# Minibinder substitutions against a Bacillales sensor histidine kinase

The target is a sensor histidine kinase from Bacillales, possibly just one domain of it.

Target sequence: MREEWITNLSHDLRTPLSSIKGYGEVLAEPDEAMPAEEREKYAGIIVGKADYMGALLDDLKITYQLKNELLPLKKQEGNIVELIRSVVIELLNNPRYEERDIEFETTAEYIPFLFDSVWLQRAFMNIIYNAIVHNPPGTKVRVSVRGNGEQITVEIEDDGKGIEEQELANVFERYYRGTNTEGQHEGSGLGMAIARQIITAHQGEITVKSEIGAGTKVVIVF

Starting binder: MLLRFRFRRRRNPDGSKPYVYVFFEVDDDDDDGELTEDDAEGYRVRDDDLREAVERLLEEYRRRR

Computed backbone of the complex, before any changes:
Amino acid sequence: MREEWITNLSHDLRTPLSSIKGYGEVLAEPDEAMPAEEREKYAGIIVGKADYMGALLDDLKITYQLKNELLPLKKQEGNIVELIRSVVIELLNNPRYEERDIEFETTAEYIPFLFDSVWLQRAFMNIIYNAIVHNPPGTKVRVSVRGNGEQITVEIEDDGKGIEEQELANVFERYYRGTNTEGQHEGSGLGMAIARQIITAHQGEITVKSEIGAGTKVVIVF
Amino acid sequence: MLLRFRFRRRRNPDGSKPYVYVFFEVDDDDDDGELTEDDAEGYRVRDDDLREAVERLLEEYRRRR
Repeated sequence: MREEWITNLSHDLRTPLSSIKGYGEVLAEPDEAMPAEEREKYAGIIVGKADYMGALLDDLKITYQLKNELLPLKKQEGNIVELIRSVVIELLNNPRYEERDIEFETTAEYIPFLFDSVWLQRAFMNIIYNAIVHNPPGTKVRVSVRGNGEQITVEIEDDGKGIEEQELANVFERYYRGTNTEGQHEGSGLGMAIARQIITAHQGEITVKSEIGAGTKVVIVF
Repeated sequence: MLLRFRFRRRRNPDGSKPYVYVFFEVDDDDDDGELTEDDAEGYRVRDDDLREAVERLLEEYRRRR
């Protein structure tokens, strides 16, 4: 496990670094015929890959801090319904996700819970983001929040591609990437691991059930 | 009670700014009815107004109660 973790991290850092070097070498060579637009495109790719590497390093720092309790949570009572609804709205405001159908439902307007709003928002952002970006346009996503005073249950369900059994066993592993994706893979591979750490730090449990061709259901219980 | 928002993100056919259709549905326990899209209020919202539209719908719901 430790060796696979290091190998995956090294690969993910090496890939954008190789792209930066490749495009940098193209720009560094004399080429009097290169259009300014092409030069600008390559520079933009370099900047984008550098930004991606920065985000990856930030995610690694976060997972280390959370695992070792070096970043203590500042929990305050708030409305978890509003928190999760705000995440859904935030994702819908992203123009990259055209033709998306998201449903948000709740059994109450207000469900009190003691949480760190910044970190818990990130956890749900990572979970719901995966339901959107790893499925084709037209996939329906349902987010449900229920509370009964003793237990809070949040469900994120999609009718998308589903996850193979072997990949499902690894969905929460640090630095794991699935092989069954449509289009470009944009995540750092740490999103679900970070989400699990945050939920666990809030005394919650997260589980995933999935079936190829039928979709994926993520259940969080506090 | 069941309170539901259905969001359908779409782009304009002419390529202008995208928009979100928002359907807001409520099933009170006393109603016994089931929620359907036919019972929902449909609401077209530009991206930059979505948060305000949701809050407005919630405020209207609270006022009726």

Nothing here was measured in a lab: every structure was predicted, and every effect was judged by computation.

## Trial 1: R62→G

With R62→G, predicted binding was greatly reduced relative to the starting design, which served as the template. R62, late in the binder's helix, had formed a salt bridge with the target's E109. Glycine has no side chain to reach that acid and tends to loosen helices, either of which may explain why the variant could not be placed reliably on the target.

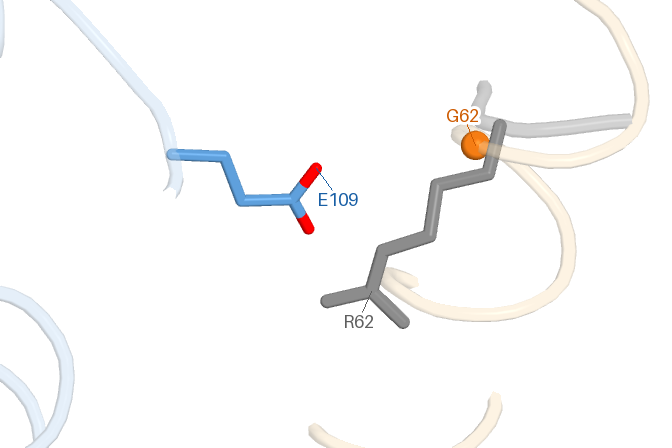
R62→G near the target's E109, with the old side chain in gray, the new one in orange and target residues in blue. Here and below, any dashes link polar atoms that lie close in one sampled model; the discussion ignores those that don't recur across predictions.

## Trial 2: R62→N

R62→N also ranked far below the template, again without a trustworthy binding arrangement. Asparagine can form hydrogen bonds, but it is short and neutral. Both replacements gave up arginine's reach and charge, which suggests that the pairing with the target's E109 mattered.

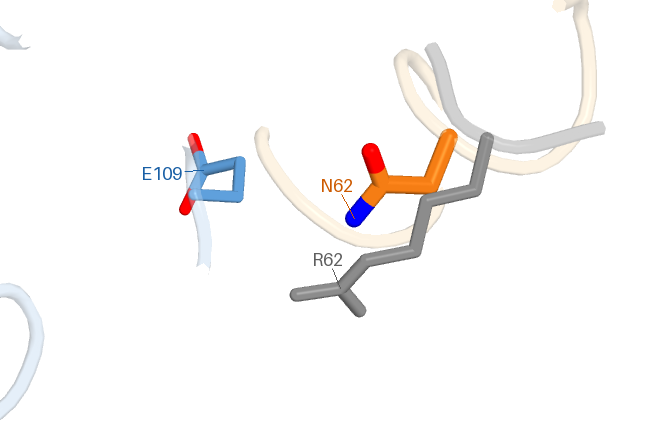
R62→N beside the target's E109.

## Trial 3: R4→D

The R4→D variant was expected to be a much weaker binder. From the binder's first strand, R4 had lain against the target's E103 and E105 and formed salt bridges with both. Aspartate probably turned that attraction into repulsion, and the modelled complex became uncertain.

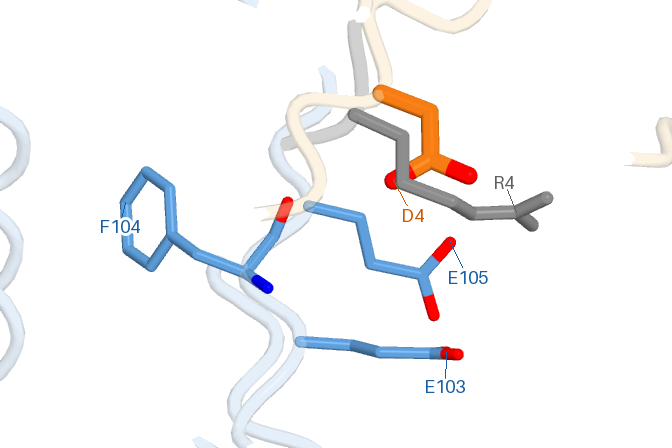
R4→D with the target's E103, F104 and E105.

## Trial 4: D47→G

D47→G underperformed in silico. In the binder's helix, D47 had only grazed the target's N93, and glycine kept no consistent contact. Farther away, binder R10 lost its salt bridge to target D101, and binder Y61 came off target E109. A more flexible helix could account for these scattered losses.

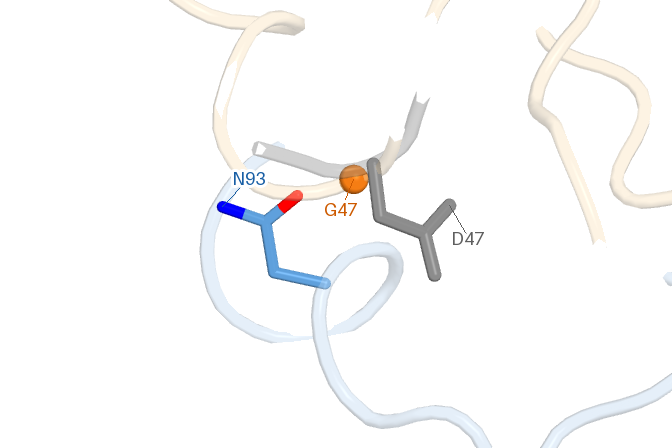
D47→G next to the target's N93.

## Trial 5: F5→L + F7→W

Together, F5→L + F7→W ranked far worse and left the binder's position in doubt. Both phenylalanines sat on the first strand, making backbone hydrogen bonds to the target's F104 and I102, respectively. The F5 ring rested against target R85, while F7 nestled among V88, L92 and I102. Leucine offers less surface and tryptophan demands more room, so either could have spoiled the fit, but this trial could not separate them.

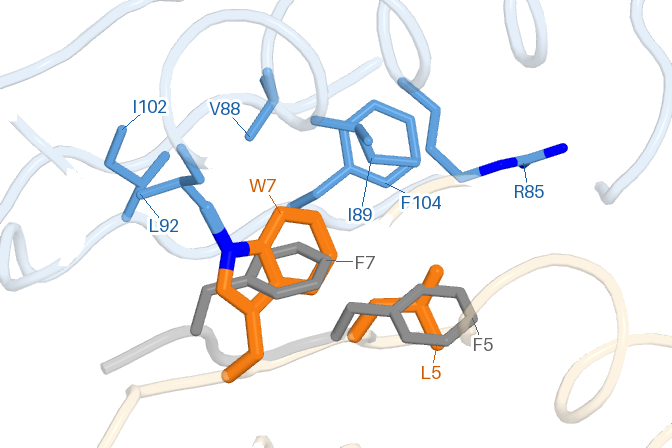
F5→L + F7→W among the target's R85, V88, I89, L92, I102 and F104.

## Trial 6: R11→N

Predicted binding fell sharply with R11→N. R11, in the loop after the binder's first strand, had made a salt bridge with the target's E98. A short, neutral amide cannot reproduce that pairing, which may be why no dependable complex emerged.

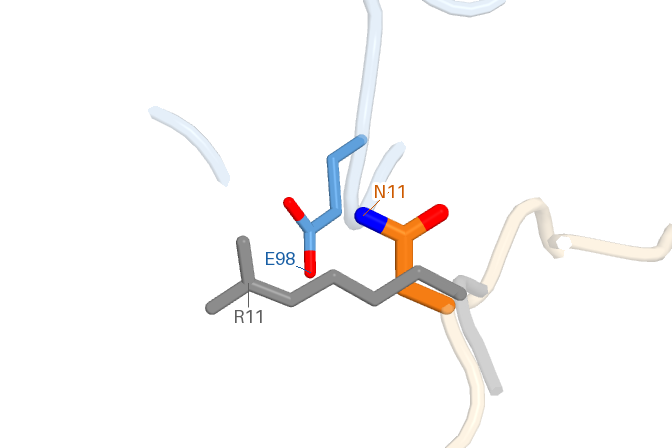
R11→N near the target's E98.

## Trial 7: R9→I

R9→I ranked much lower, with no convincing placement on the target. On the binder's first strand, R9 had hydrogen-bonded to the backbone of target L92, while its own backbone paired with E99 and R100. Isoleucine suits strands, but its side chain cannot donate hydrogen bonds, so the link to L92 was a likely casualty.

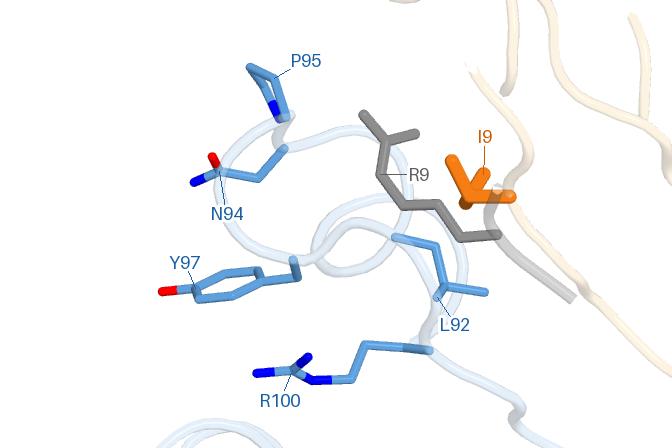
R9→I with the target's L92, N94, P95, Y97 and R100.

## Trial 8: V54→L

V54→L underperformed by a wide margin in silico. V54 had pressed against the target's I89 from the binder's helix. Leucine is also hydrophobic but reaches farther, and it may have crowded a snug junction. The variant's modelled position was too uncertain to confirm a clash.

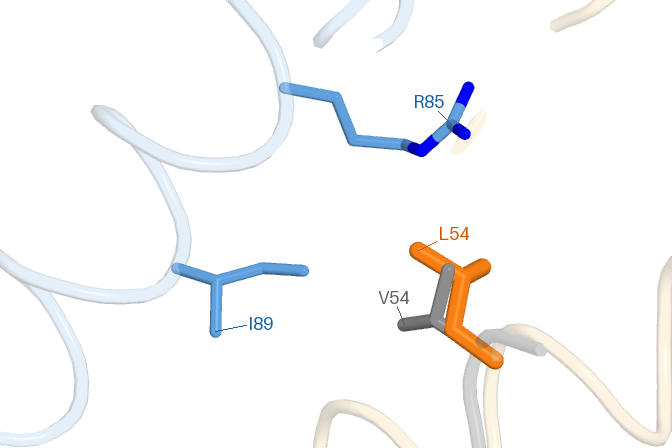
V54→L facing the target's R85 and I89.

## Trial 9: D47→V

D47→V improved predicted binding and became the new template. Where aspartate had merely brushed the target's N93, valine settled against it. A small nonpolar side chain plausibly fits here because it adds contact surface, which glycine could not, and removes a negative charge near an acidic target.

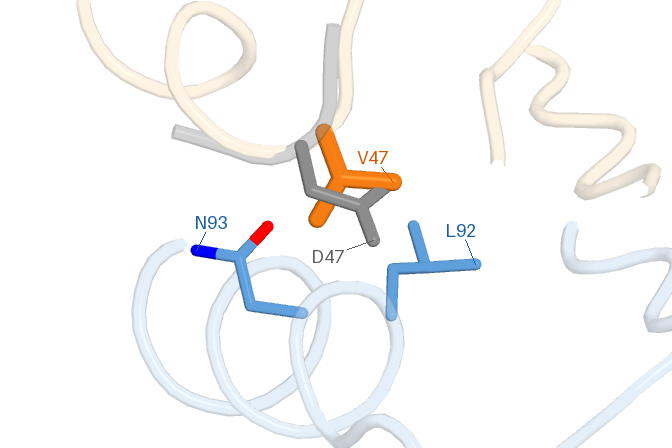
D47→V alongside the target's L92 and N93.

## Trial 10: R6→F

R6→F ranked below the new template. Both side chains at this strand position lay against the target's E103, and the variant even gained a contact between binder R9 and target P95. The contacts therefore did not explain the drop, though a neutral ring is probably a poorer neighbor for glutamate than a positive side chain.

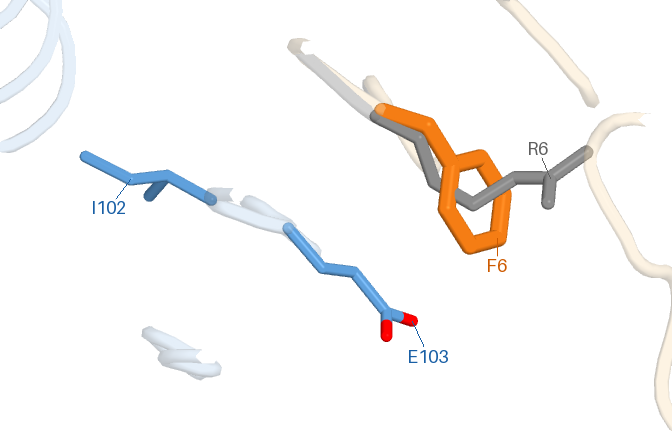
R6→F by the target's I102 and E103.

## Trial 11: R8→K + D28→P

The pair R8→K + D28→P outperformed the template in silico, and both substitutions were carried forward. On the binder's first strand, lysine skimmed the target's R100 and D101 much as arginine had. Loop position 28 had no lasting target contact before or after.

Elsewhere, binder F5 gained side-chain contact with target F104, and an unfavorable approach between binder E55 and target E82 disappeared. The binder may have seated itself a little differently, but neither substitution could be credited alone.

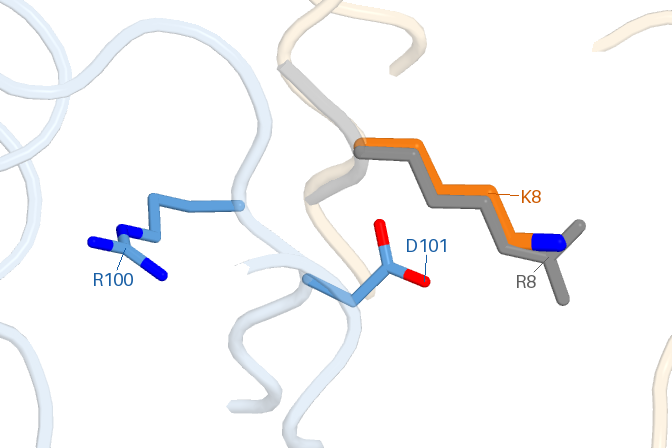
R8→K near the target's R100 and D101.

## Trial 12: D29→E

D29→E left predicted binding essentially unchanged, so the template stayed. The substitution lengthened an acidic side chain in a binder loop, and neither version engaged the target consistently.

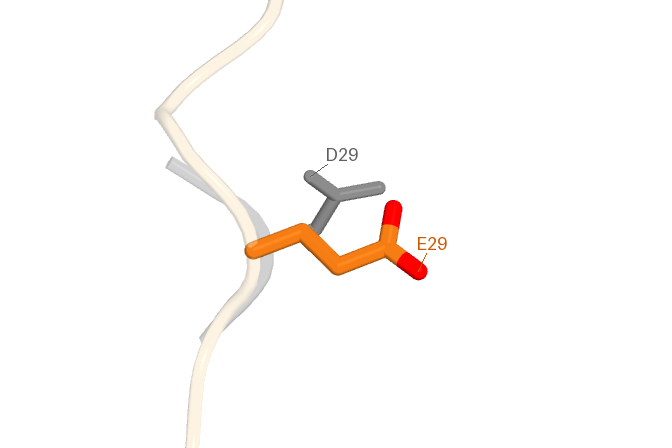
D29→E, with no target residue close enough to draw.

## Trial 13: R6→K + D39→E

R6→K + D39→E ranked about level with the template and was not adopted. In the current template, binder R6 both touched the target's E103 and formed a salt bridge with it. Lysine preserved both interactions, which, alongside the phenylalanine result, suggests that positive charge suits this position.

Loop position 39 stayed clear of the target. Binder M1 picked up contacts with target E105, T106 and R146 as binder L2 let go of E105, with no apparent net benefit.

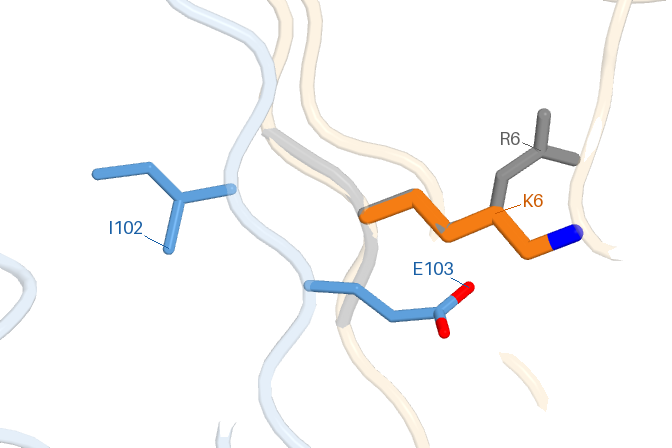
R6→K beside the target's I102 and E103.

## Trial 14: R51→H

R51→H was expected to make a weaker binder. From the binder's helix, R51 had leaned on the target's I89 and hydrogen-bonded to S86. Histidine retained the I89 contact but lost the hydrogen bond, probably because it is too short to do both jobs.

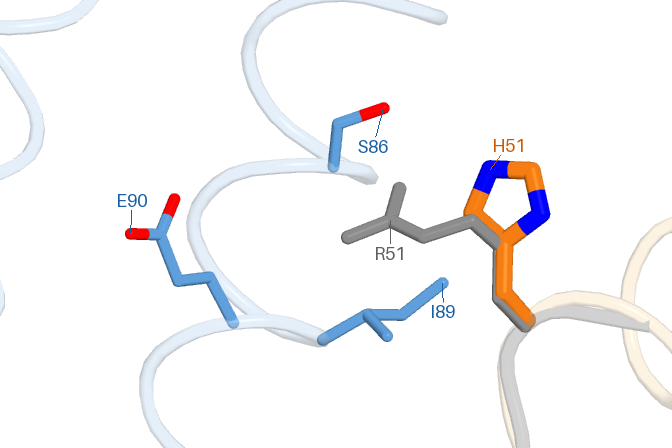
R51→H with the target's S86, I89 and E90.

## Trial 15: L50→A

Predicted binding was reduced by L50→A. L50, also in the binder's helix, had covered the target's I89 and L92, whereas alanine only just reached I89. The smaller side chain likely left this hydrophobic patch underfilled.

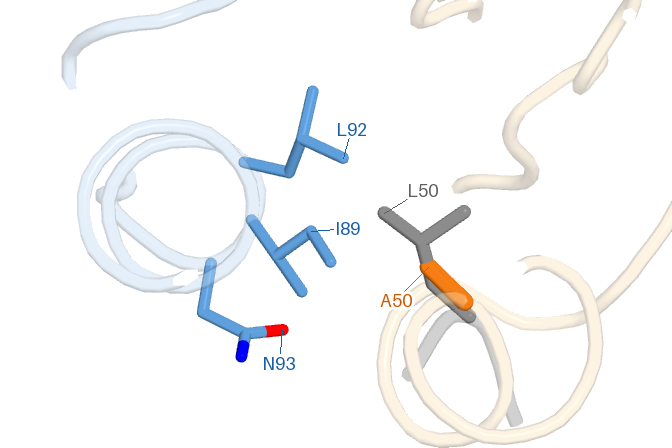
L50→A opposite the target's I89, L92 and N93.

## Trial 16: R9→E

R9→E ranked far worse, and its complex could not be modelled with confidence. By this stage, binder R9 lay along the target's L92 and Y97 and hydrogen-bonded to the backbones of L92, N94, Y97 and E98. Backbone carbonyl oxygens need hydrogen-bond donors, and glutamate's side chain, like isoleucine's, supplies none. That shared deficit could explain both results.

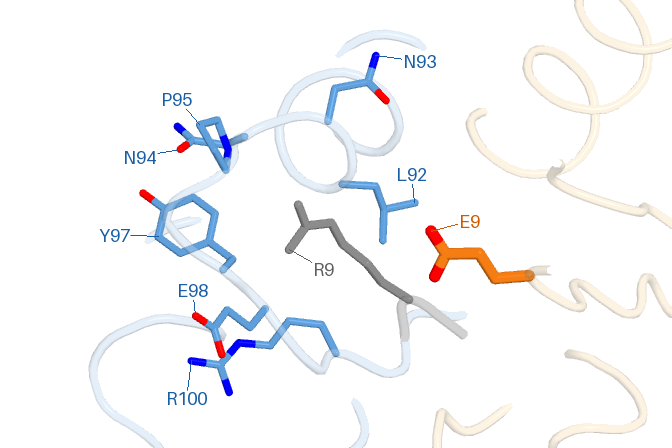
R9→E laid onto the earlier design's pose, with the target's L92, N93, N94, P95, Y97, E98 and R100.

## Trial 17: F7→Y

F7→Y was expected to bind far more weakly, and no reliable arrangement was found for it. Tyrosine adds only a hydroxyl, but this strand position pointed into the greasy pocket formed by the target's V88, L92 and I102. The pocket probably has little room for extra bulk or a polar group. Tryptophan would have brought both in trial 5, although it was never tested alone.

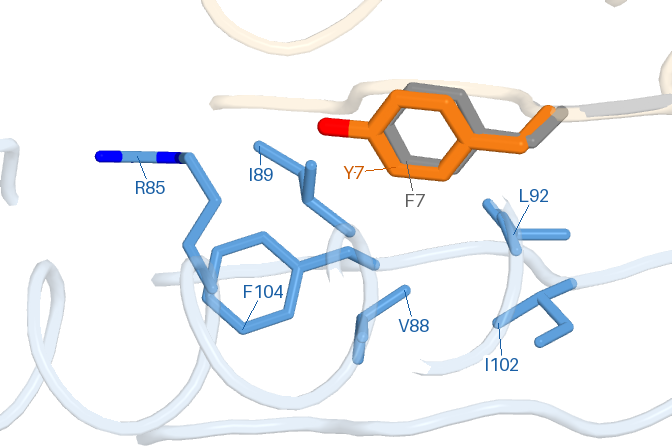
F7→Y amid the target's R85, V88, I89, L92, I102 and F104.

## Trial 18: A53→L

A53→L ranked higher than the template and was kept. Neither residue at this position in the binder's helix made steady contact with the target. Binder M1 gained contacts with target E105, T106 and R146, while binder L2, L3 and F5 lost their packing against E105, T106 and F104, respectively.

A similar M1 shift had brought no benefit in trial 13, so the contacts offered no clear explanation. Leucine may instead have firmed up the binder's own fold.

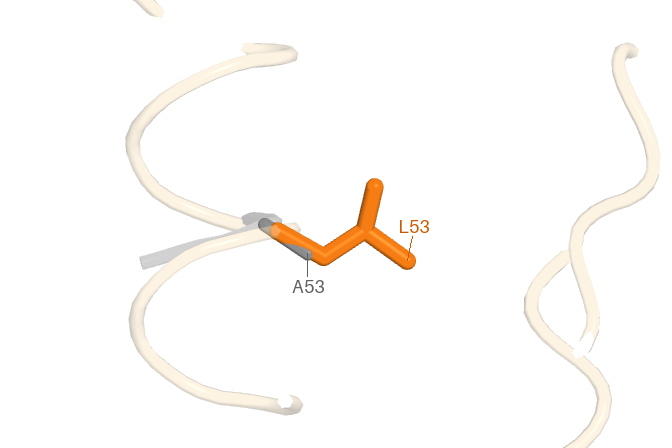
A53→L, with no target residue near enough to show.

## The final design

The best design carried R8→K + D28→P + D47→V + A53→L. It ranked far higher than the starting binder, and its interface was predicted with confidence.

Final binder: MLLRFRFKRRRNPDGSKPYVYVFFEVDPDDDDGELTEDDAEGYRVRVDDLRELVERLLEEYRRRR

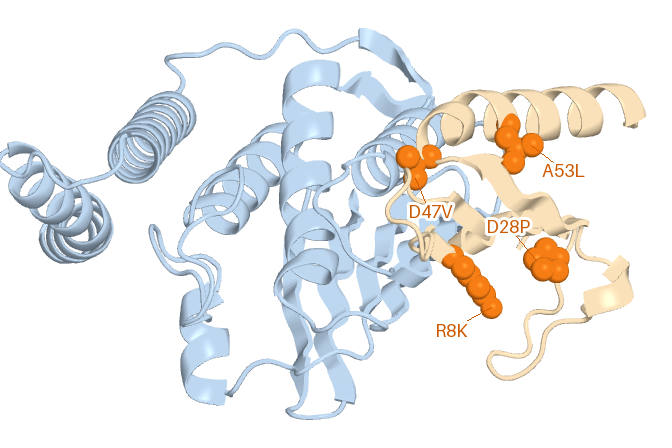
The final complex, with the target in pale blue, the binder in pale orange and side chains that differ from the start as orange spheres.

## What this target wants from a binder

The predictions favored a binder strand paired backbone to backbone with the target's R100, I102, F104 and T106, with positive side chains facing the nearby acids. That meant arginine at binder position 4 for target E105, and arginine or lysine at 6 for E103. Binder R9 appeared especially valuable as a donor to the target backbone from L92 to E98. R62, paired with target E109, and R11, initially paired with E98, both tolerated replacement poorly.

Around the target's V88, I89, L92 and I102, the models preferred closely fitted hydrophobic residues: the binder's F7, L50 and V54. At the edges of that patch, they favored binder R51 reaching target S86 and a valine at 47 against N93. Leucine at binder position 53 seemed to help indirectly.

The predictions argued against acids at binder positions 4 and 9, losing the positive charge at 6, 11 or 62, and glycine at the helix positions tried. They also disfavored larger side chains at 7 and 54 and shorter ones at 50 and 51.